# Editing a minibinder against a NERD domain-containing protein

The binder covers a mostly helical surface of a NERD domain-containing protein from Bacteroidota, where leucine, valine and tryptophan side chains lie among charged and polar ones.

Target sequence, possibly one domain of the protein: MTFQEKNLQFDFDKNHWTYLLKFDGARDYKNASANLQNTKGVDISGILNKNSLVLMEVKDYRGHRIKNKPKFTDGQEALWLTTAHKFKDTISVIVGAARNSTHEKETFQSYLEFLKNEGRELVFILWLEQDTPLAKKNRKVKSDRQEYVLQQKLKRSLKWLTTKVKIIDKSTNLFSKSLSVTYI

Starting binder, 66 residues long: MRNFSPAQISQLLLGYALAVIFEEGGDKSRKRRELERLARKFGYETAEEFAAFLREFRAELARRSQ

Predicted structure:
């Protein structure tokens, strides 16, 4: 199954992934968003190997480093804060849709089962594509530190839900056996 | 609905989600503590009183979307 987000193509192996959903395009998400101003949702959701509910937000900042620089500082536009809000809102939509859905009911009920069951995993993924740091050593060290801080803030804000919170890109793809990602 | 801000509505919807997960046999320790924190923020003495309000809040929201 293939999804496109920004300039990325995500190819999921349906032998490993079930209940795949382009979450921000789902009828029940759109209904929730239309009735409640500023309700947010992740880009992609699915169940991996009948064990993990994966919620994925996709950010492609390649070619736009200067424009997106403020998102790596503290403030209301901080990437960790806005991403944490999206993950939390996604949980709210899943529970509401699982109880009141008329369209993707089996999908949202399956997601709710994973939220209720300690034996199942909940995984938040920020898929973050950025330009390669410039050759200067200082730029690479600063970039690595910024991503570490981003990940720690995101993990702390979501620890009450799950410890499985990861920032990845094409080169660090945790799902490479069942998910292929190509630049478009 | 009462005059809640968009941020408050998001928190109330998260509270409802936690109440559902707690009542239907999910992980209770961390999610219950977060529900209790939200209950205090909205001026309720117990998570159970807050959960009752949240059910009515969600039902009213559903009625307005029809």
């Amino acid at each position: 199954m293939t999804f496109q987000e920004k300039n990325l193509q995500f190819d999921f192996d349906k032998n490993h992934w079930t209940y795949l959903l382009k979450f921000d395009g789902a009828r029940d998400y759109k209904n929730a968003s239309a009735n409640l101003q500023n309700t947010k949702g992740v880009d992609i959701s699915g169940i991996l190997n009948k064990n993990s509910l994966v919620l994925m937000e996709v950010k492609d900042y390649r070619g736009h480093r200067i424009k997106n620089k403020p998102k790596f500082t503290d403030g209301q536009e901080a990437l960790w804060l806005t991403t944490a809000h999206k993950f939390k809102d996604t949980i709210s939509v899943i529970v509401g849709a699982a109880r009141n859905s008329t369209h993707e009911k089996e999908t949202f009920q399956s997601y709710l089962e994973f939220l209720k069951n300690e034996g199942r995993e909940l995984v938040f993924i920020l898929w973050l594509e950025q330009d390669t740091p410039l050759a200067k050593k200082n730029r690479k060290v600063k970039s690595d530190r910024q991503e570490y801080v981003l990940q720690q803030k995101l993990k702390r804000s979501l620890k009450w839900l799950t410890t499985k919170v990861k920032i990845i890109d094409k080169s660090t793809n945790l799902f490479s056996k069942s998910l292929s990602v190509t630049y478009i | 609905m009462r005059n809640f801000s968009p941020a408050q509505i998001s928190q109330l919807l998260l509270g409802y989600a936690l109440a559902v997960i707690f009542e239907e046999g999910g992980d209770k320790s961390r999610k219950r503590r977060e529900l209790e924190r939200l209950a205090r923020k909205f001026g309720y003495e117990t998570a159970e009183e807050f959960a009752a309000f949240l059910r009515e809040f969600r039902a009213e929201l559903a009625r307005r979307s029809q």

Binder helix 1 lies across target L36, V95, L115 and W160, helix 2 also meets W160, and helix 3 reaches target N35. All structures and changes in binding described here are computed, and none has been checked by measurement.

Each mutant is made from and compared with the reference, the best design so far.

## Mutant 1

L13→Q/L18→I is disfavored by the calculation. In the reference, these helix 1 leucines rest against target L36 and W160, respectively. The mutant cannot be placed reliably. Glutamine's polarity or isoleucine's different branching may spoil a hydrophobic contact, but their effects cannot be separated.

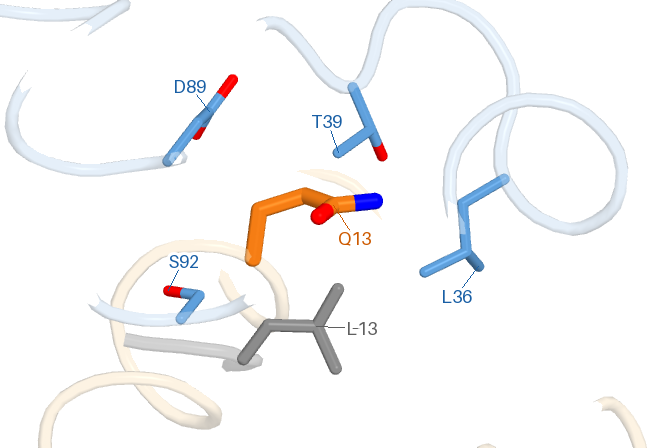
L13→Q overlaid on the earlier pose, with the old side chain gray, the new one orange, and target L36, T39, D89 and S92 blue. Here and below, any dashes link polar atoms that lie close in one sampled model; a bond that most other predictions lack is treated as absent in the text.

## Mutant 2

K28→N is a predicted gain and becomes the reference. The lysine, in the loop after binder helix 1, has no lasting target contact. Asparagine sits against target E118 and hydrogen-bonds to it, plausibly anchoring the loop.

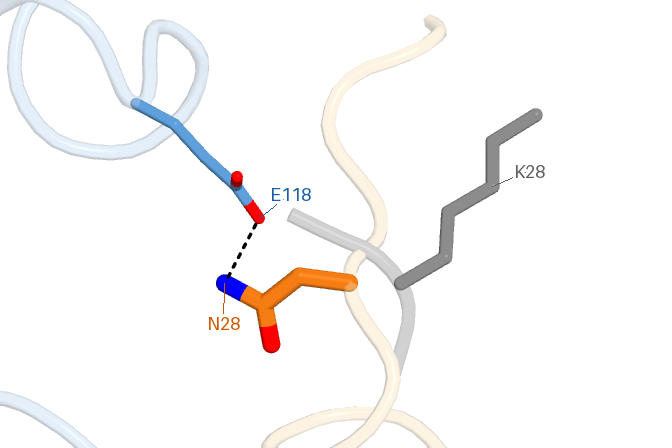
K28→N beside target E118.

## Mutant 3

G26→A is computed to be unfavorable. Either loop residue only grazes target K116, but binder E24 loses a salt bridge to target R99. Glycine may allow a backbone turn that positions the end of helix 1.

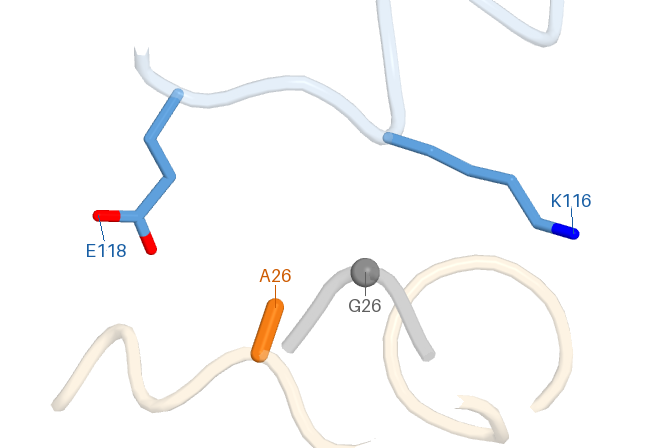
G26→A with target K116 and E118.

## Mutant 4

Y16→L/E24→N brings a large predicted loss. In the reference's helix 1, Y16 brushes target R99, while E24 forms salt bridges with R99 and K116. The mutant has no dependable pose. Removing the negative charge is a plausible cause, though the tyrosine edit may contribute.

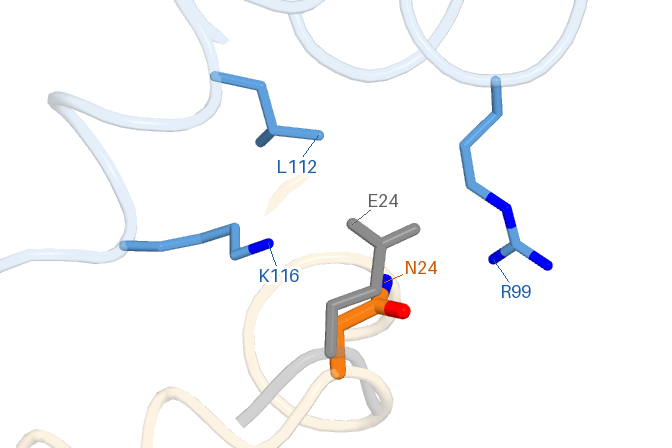
E24→N overlaid on the earlier pose, with target R99, L112 and K116.

## Mutant 5

D27→Y/R30→Y is far less likely to bind, by the model. Beforehand, binder loop residue D27 skims target E118, and R30 in helix 2 leans on target W160. The mutant's placement is uncertain, so crowding by the aromatic rings is only a guess.

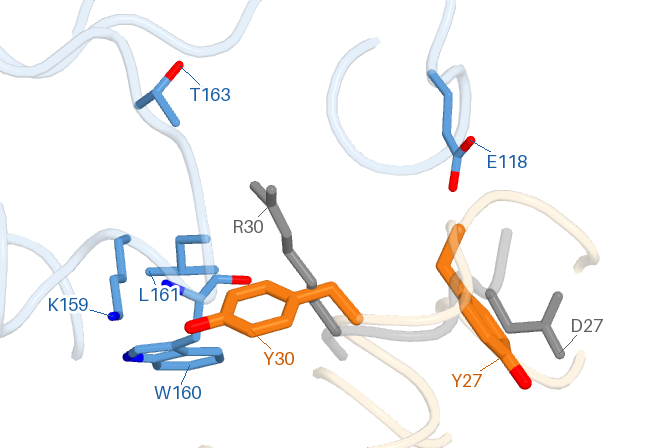
D27→Y/R30→Y with target E118, K159 and W160.

## Mutant 6

The calculation favors K31→W, which is carried forward. Lysine at this helix 2 position hardly reaches target L115, W160 and L161. Tryptophan nestles against them and L122, and hydrogen-bonds to the backbone of W160 and L161. Its broad ring appears to fill a hydrophobic recess that suits a charged side chain poorly.

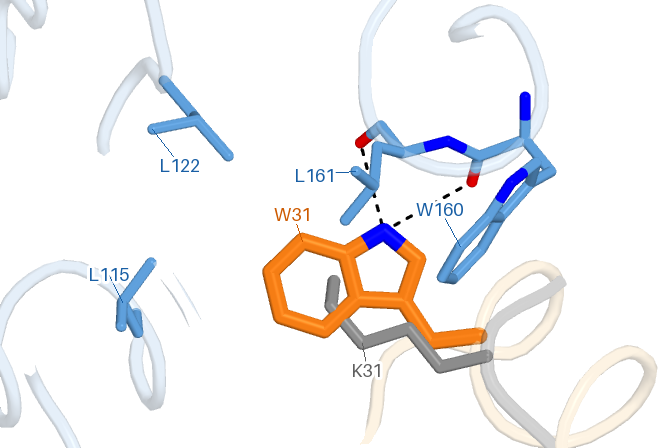
K31→W among target L115, L122, W160 and L161.

## Mutant 7

R30→D/A62→R is computed to be favorable, and both edits enter the reference. Binder position 30 trades a hydrogen bond to the target K159 backbone for a glancing contact with W160. In helix 3, the long arginine reaches target N100, where alanine had no steady partner. That added reach may help, but neither edit is tested alone.

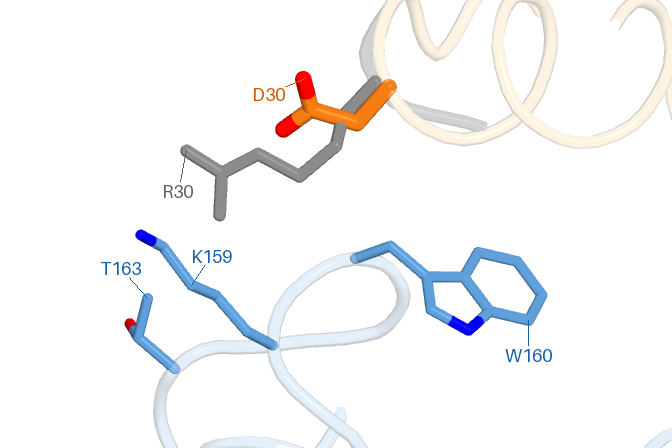
R30→D with target K159, W160 and T163.

## Mutant 8

D30→R/E34→S is strongly disfavored by the calculation. In helix 2, the restored arginine hydrogen-bonds to the backbone of target N117 and R120, while serine keeps glutamate's contact with target W160 and bonds to its backbone. However, the pose shifts, and binder E23 and E24 lose their salt bridges to target R99. The new bonds apparently fail to compensate.

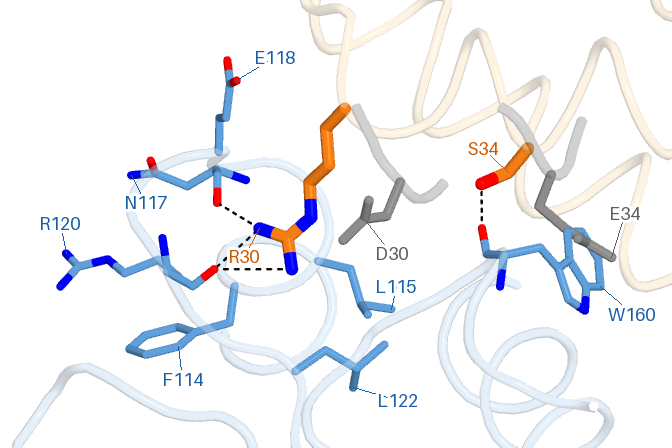
D30→R/E34→S with the old binder overlaid on the new pose, near target N117, E118, R120 and W160.

## Mutant 9

V20→W gives a large predicted loss. The helix 1 valine fits against target V95 and R99, and no reliable pose emerges with tryptophan. The space probably cannot hold so large a ring.

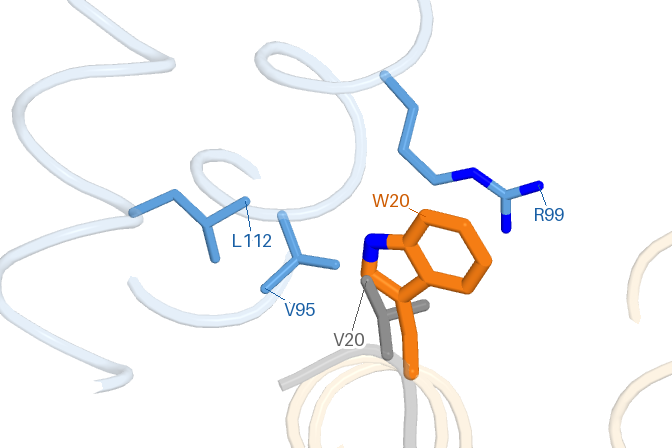
V20→W with target V95, R99 and L112.

## Mutant 10

I21→E is computed to be highly unfavorable. This helix 1 isoleucine lies against target V95, L115 and K116, whereas the mutant cannot be placed with confidence. Burying a carboxylate among hydrophobic groups likely costs more than the nearby lysine can repay.

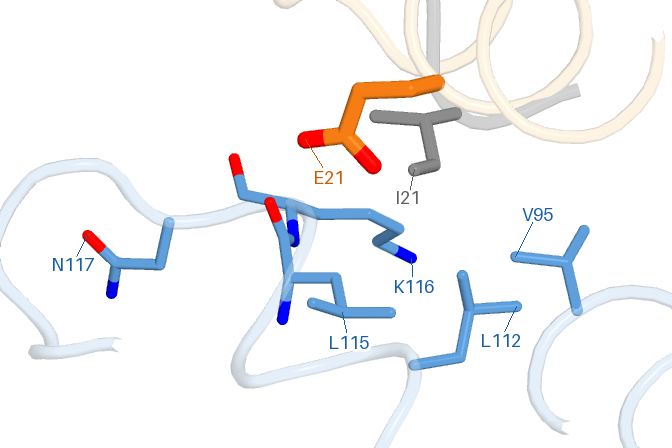
I21→E overlaid on the earlier pose, with target V95, L115 and K116.

## Mutant 11

With N28→Y, the design is less likely to bind, by the model. Where the loop asparagine touches target E118, tyrosine spreads along L115 through E118 and hydrogen-bonds to their backbone. Meanwhile, binder L14, E23 and W31 lose contact with target I91, R99 and L115, respectively. The ring seems to gain its contacts at the expense of others.

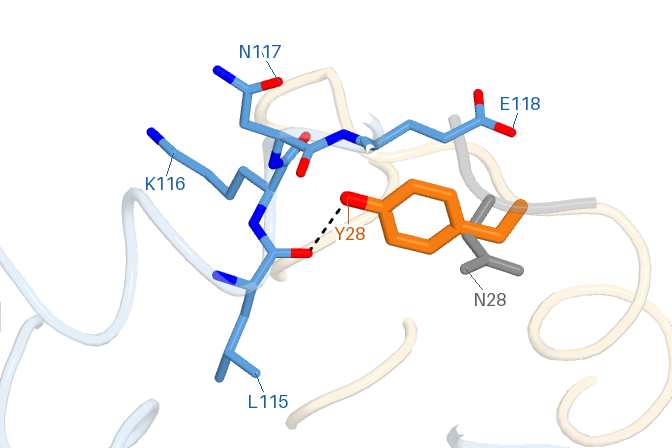
N28→Y alongside target L115 through E118.

## Mutant 12

The calculation strongly disfavors E23→N. The helix 1 glutamate forms a salt bridge with target R99, while the shorter, neutral asparagine finds no stable partner. Binder Y16 gains a hydrogen bond to R99, but binder I21 and S65 lose interactions with target L115 and N35. This single edit suggests that the charge pair helps seat the binder.

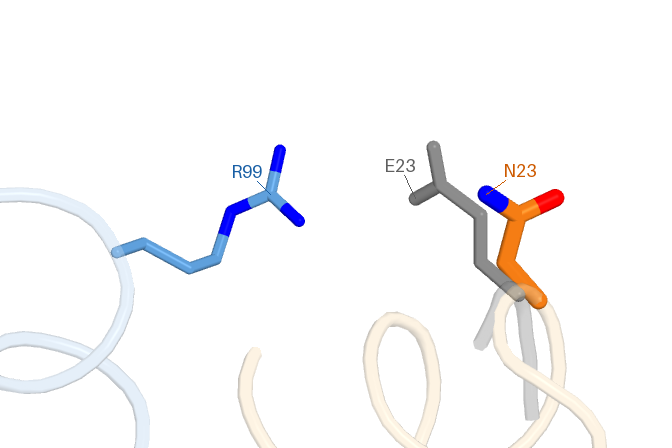
E23→N beside target R99.

## Mutant 13

D27→N/L54→A yields a predicted gain and becomes the reference. Binder loop position 27 still only brushes target K116 and E118, and position 54 in helix 3 has no steady target contact either way, so local contacts do not explain the result. Helix 1 may settle differently: its I9, S10 and L13 gain interactions with target Q37, D89 and S92, while its L14 leaves target K88 and I91.

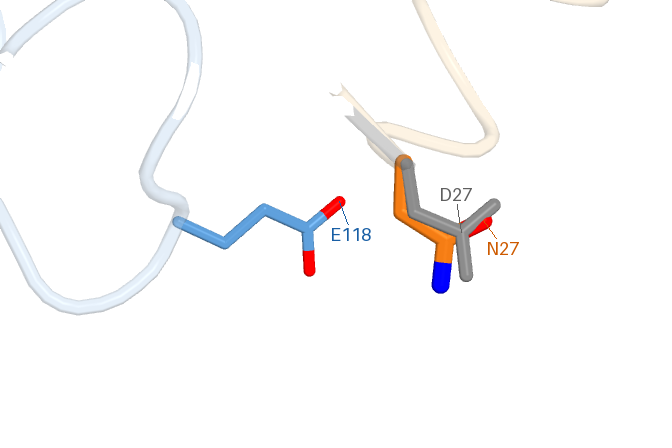
D27→N near target E118.

## Mutant 14

G26→Q/L61→A is far less likely to bind, by the model. Glutamine brings the binder loop into fuller contact with target K116 and E118, but alanine in helix 3 largely gives up leucine's contact with target L36. The salt bridge from binder E23 to target R99 also disappears. Lost loop flexibility, lost hydrophobic contact or both could be responsible.

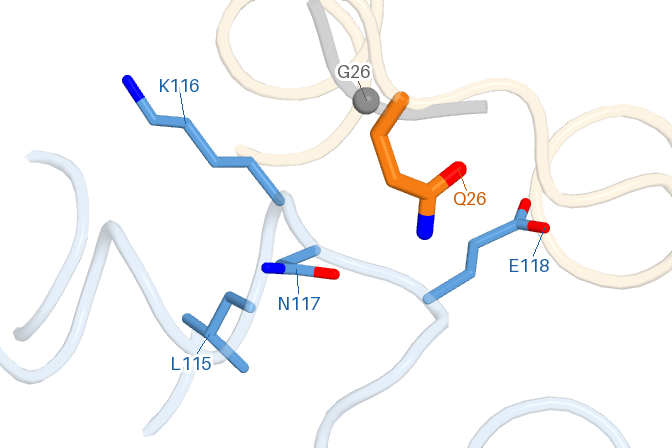
G26→Q with target L115 through E118.

## Mutant 15

For Y16→P, the predicted loss is large. The tyrosine only skims target V95, G96 and R99, yet the mutant has no trustworthy pose. Proline lacks a backbone amide hydrogen and probably disrupts binder helix 1.

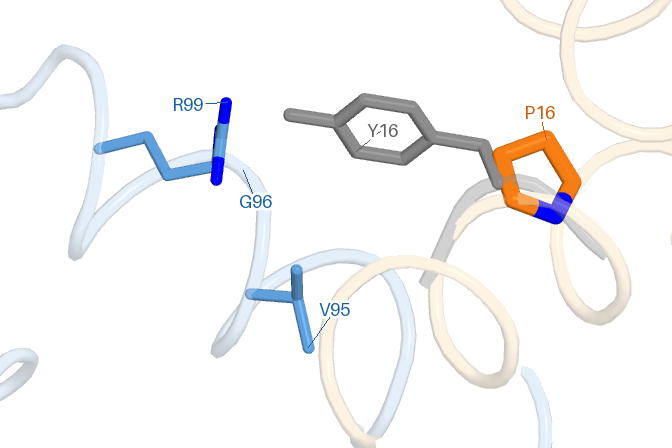
Y16→P near target V95, G96 and R99.

## Mutant 16

N27→D/W31→K is computed to be very unfavorable. Both edits restore starting residues. Binder position 27 stays peripheral, while lysine gives up tryptophan's snug fit against target L115, L122, W160 and L161, along with its hydrogen bonds. Mutant 6 points to the tryptophan's removal as a likely cause, though the aspartate may contribute.

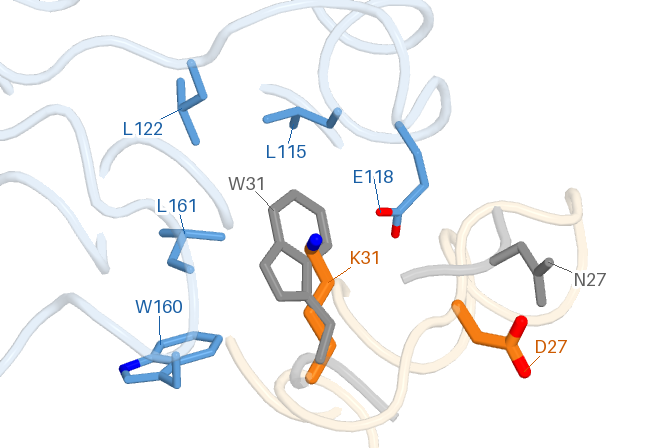
N27→D/W31→K with target L115, E118, L122, W160 and L161.

## Mutant 17

L13→F/N28→R leaves predicted binding about unchanged, and the reference stays. In helix 1, phenylalanine keeps the contact with target L36 and adds Q37. The loop arginine hydrogen-bonds to the backbone of target F114, L115, N117 and R120, where asparagine engaged E118. Losses may offset these gains, including the bonds from binder S10 and E23 to target D89 and R99.

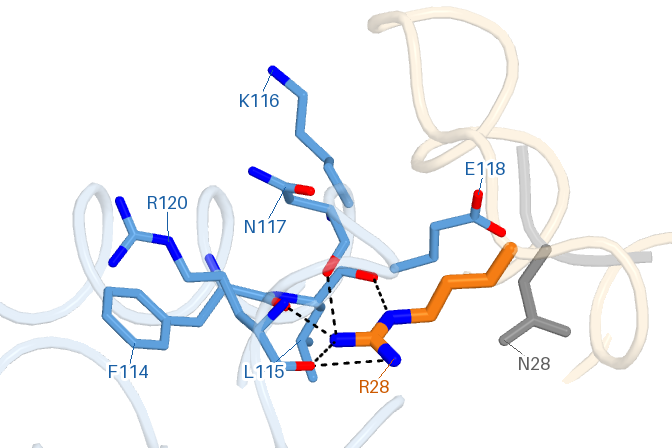
N28→R with target F114 through E118, and R120.

## Mutant 18

A17→Y is heavily disfavored by the calculation. Alanine's methyl group sits against target V95, and the mutant cannot be positioned reliably. Binder helix 1 probably runs too close to the target here to admit a ring.

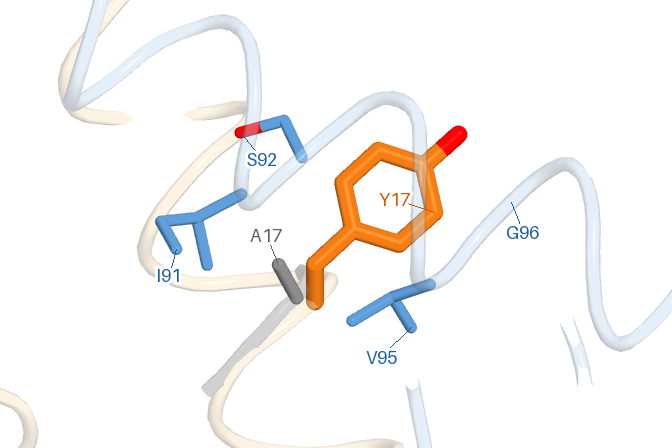
A17→Y with target I91, S92, V95 and G96.

## The final design

The best design is mutant 13, carrying D27→N/K28→N/R30→D/K31→W/L54→A/A62→R. It shows a large predicted gain over the start, and its interface is modelled with confidence.

Final sequence: MRNFSPAQISQLLLGYALAVIFEEGGNNSDWRRELERLARKFGYETAEEFAAFAREFRAELRRRSQ

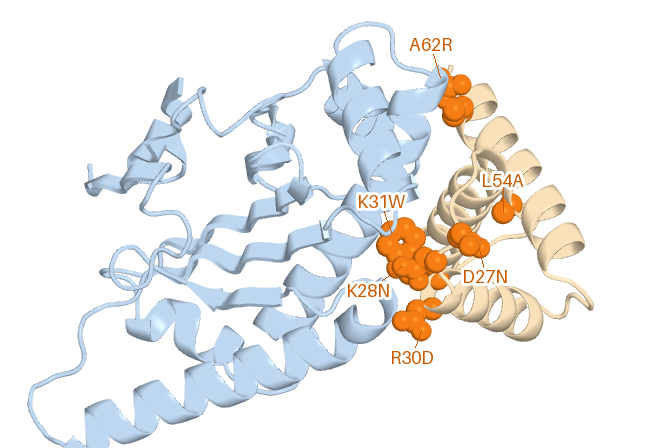
The final complex, with the target pale blue, the binder pale orange and side chains that differ from the start as orange spheres.

## What this target wants from a binder

The predictions favor an unbroken helix 1 with a closely fitted hydrophobic face: small A17, compact V20 and nonpolar I21 around target V95, with leucines against target L36 and W160. Beside this face, they favor acidic residues at binder positions 23 and 24, facing target R99 and K116. The evidence is cleaner for E23, which is edited alone.

In helix 2, the model prefers tryptophan at position 31, against target L115, L122, W160 and L161. In the binder loop, it prefers glycine at 26 and asparagine at 28, though arginine at 28 is tolerated alongside L13→F. Binder L61 and R62 extend the interface to target L36 and N100, but their separate contributions are untested.

The calculations argue against bulky rings at binder positions 17 and 20, tyrosine at 28, a negative charge at 21 and proline at 16. They also give no reward to new contacts that come at the cost of the salt bridges to target R99.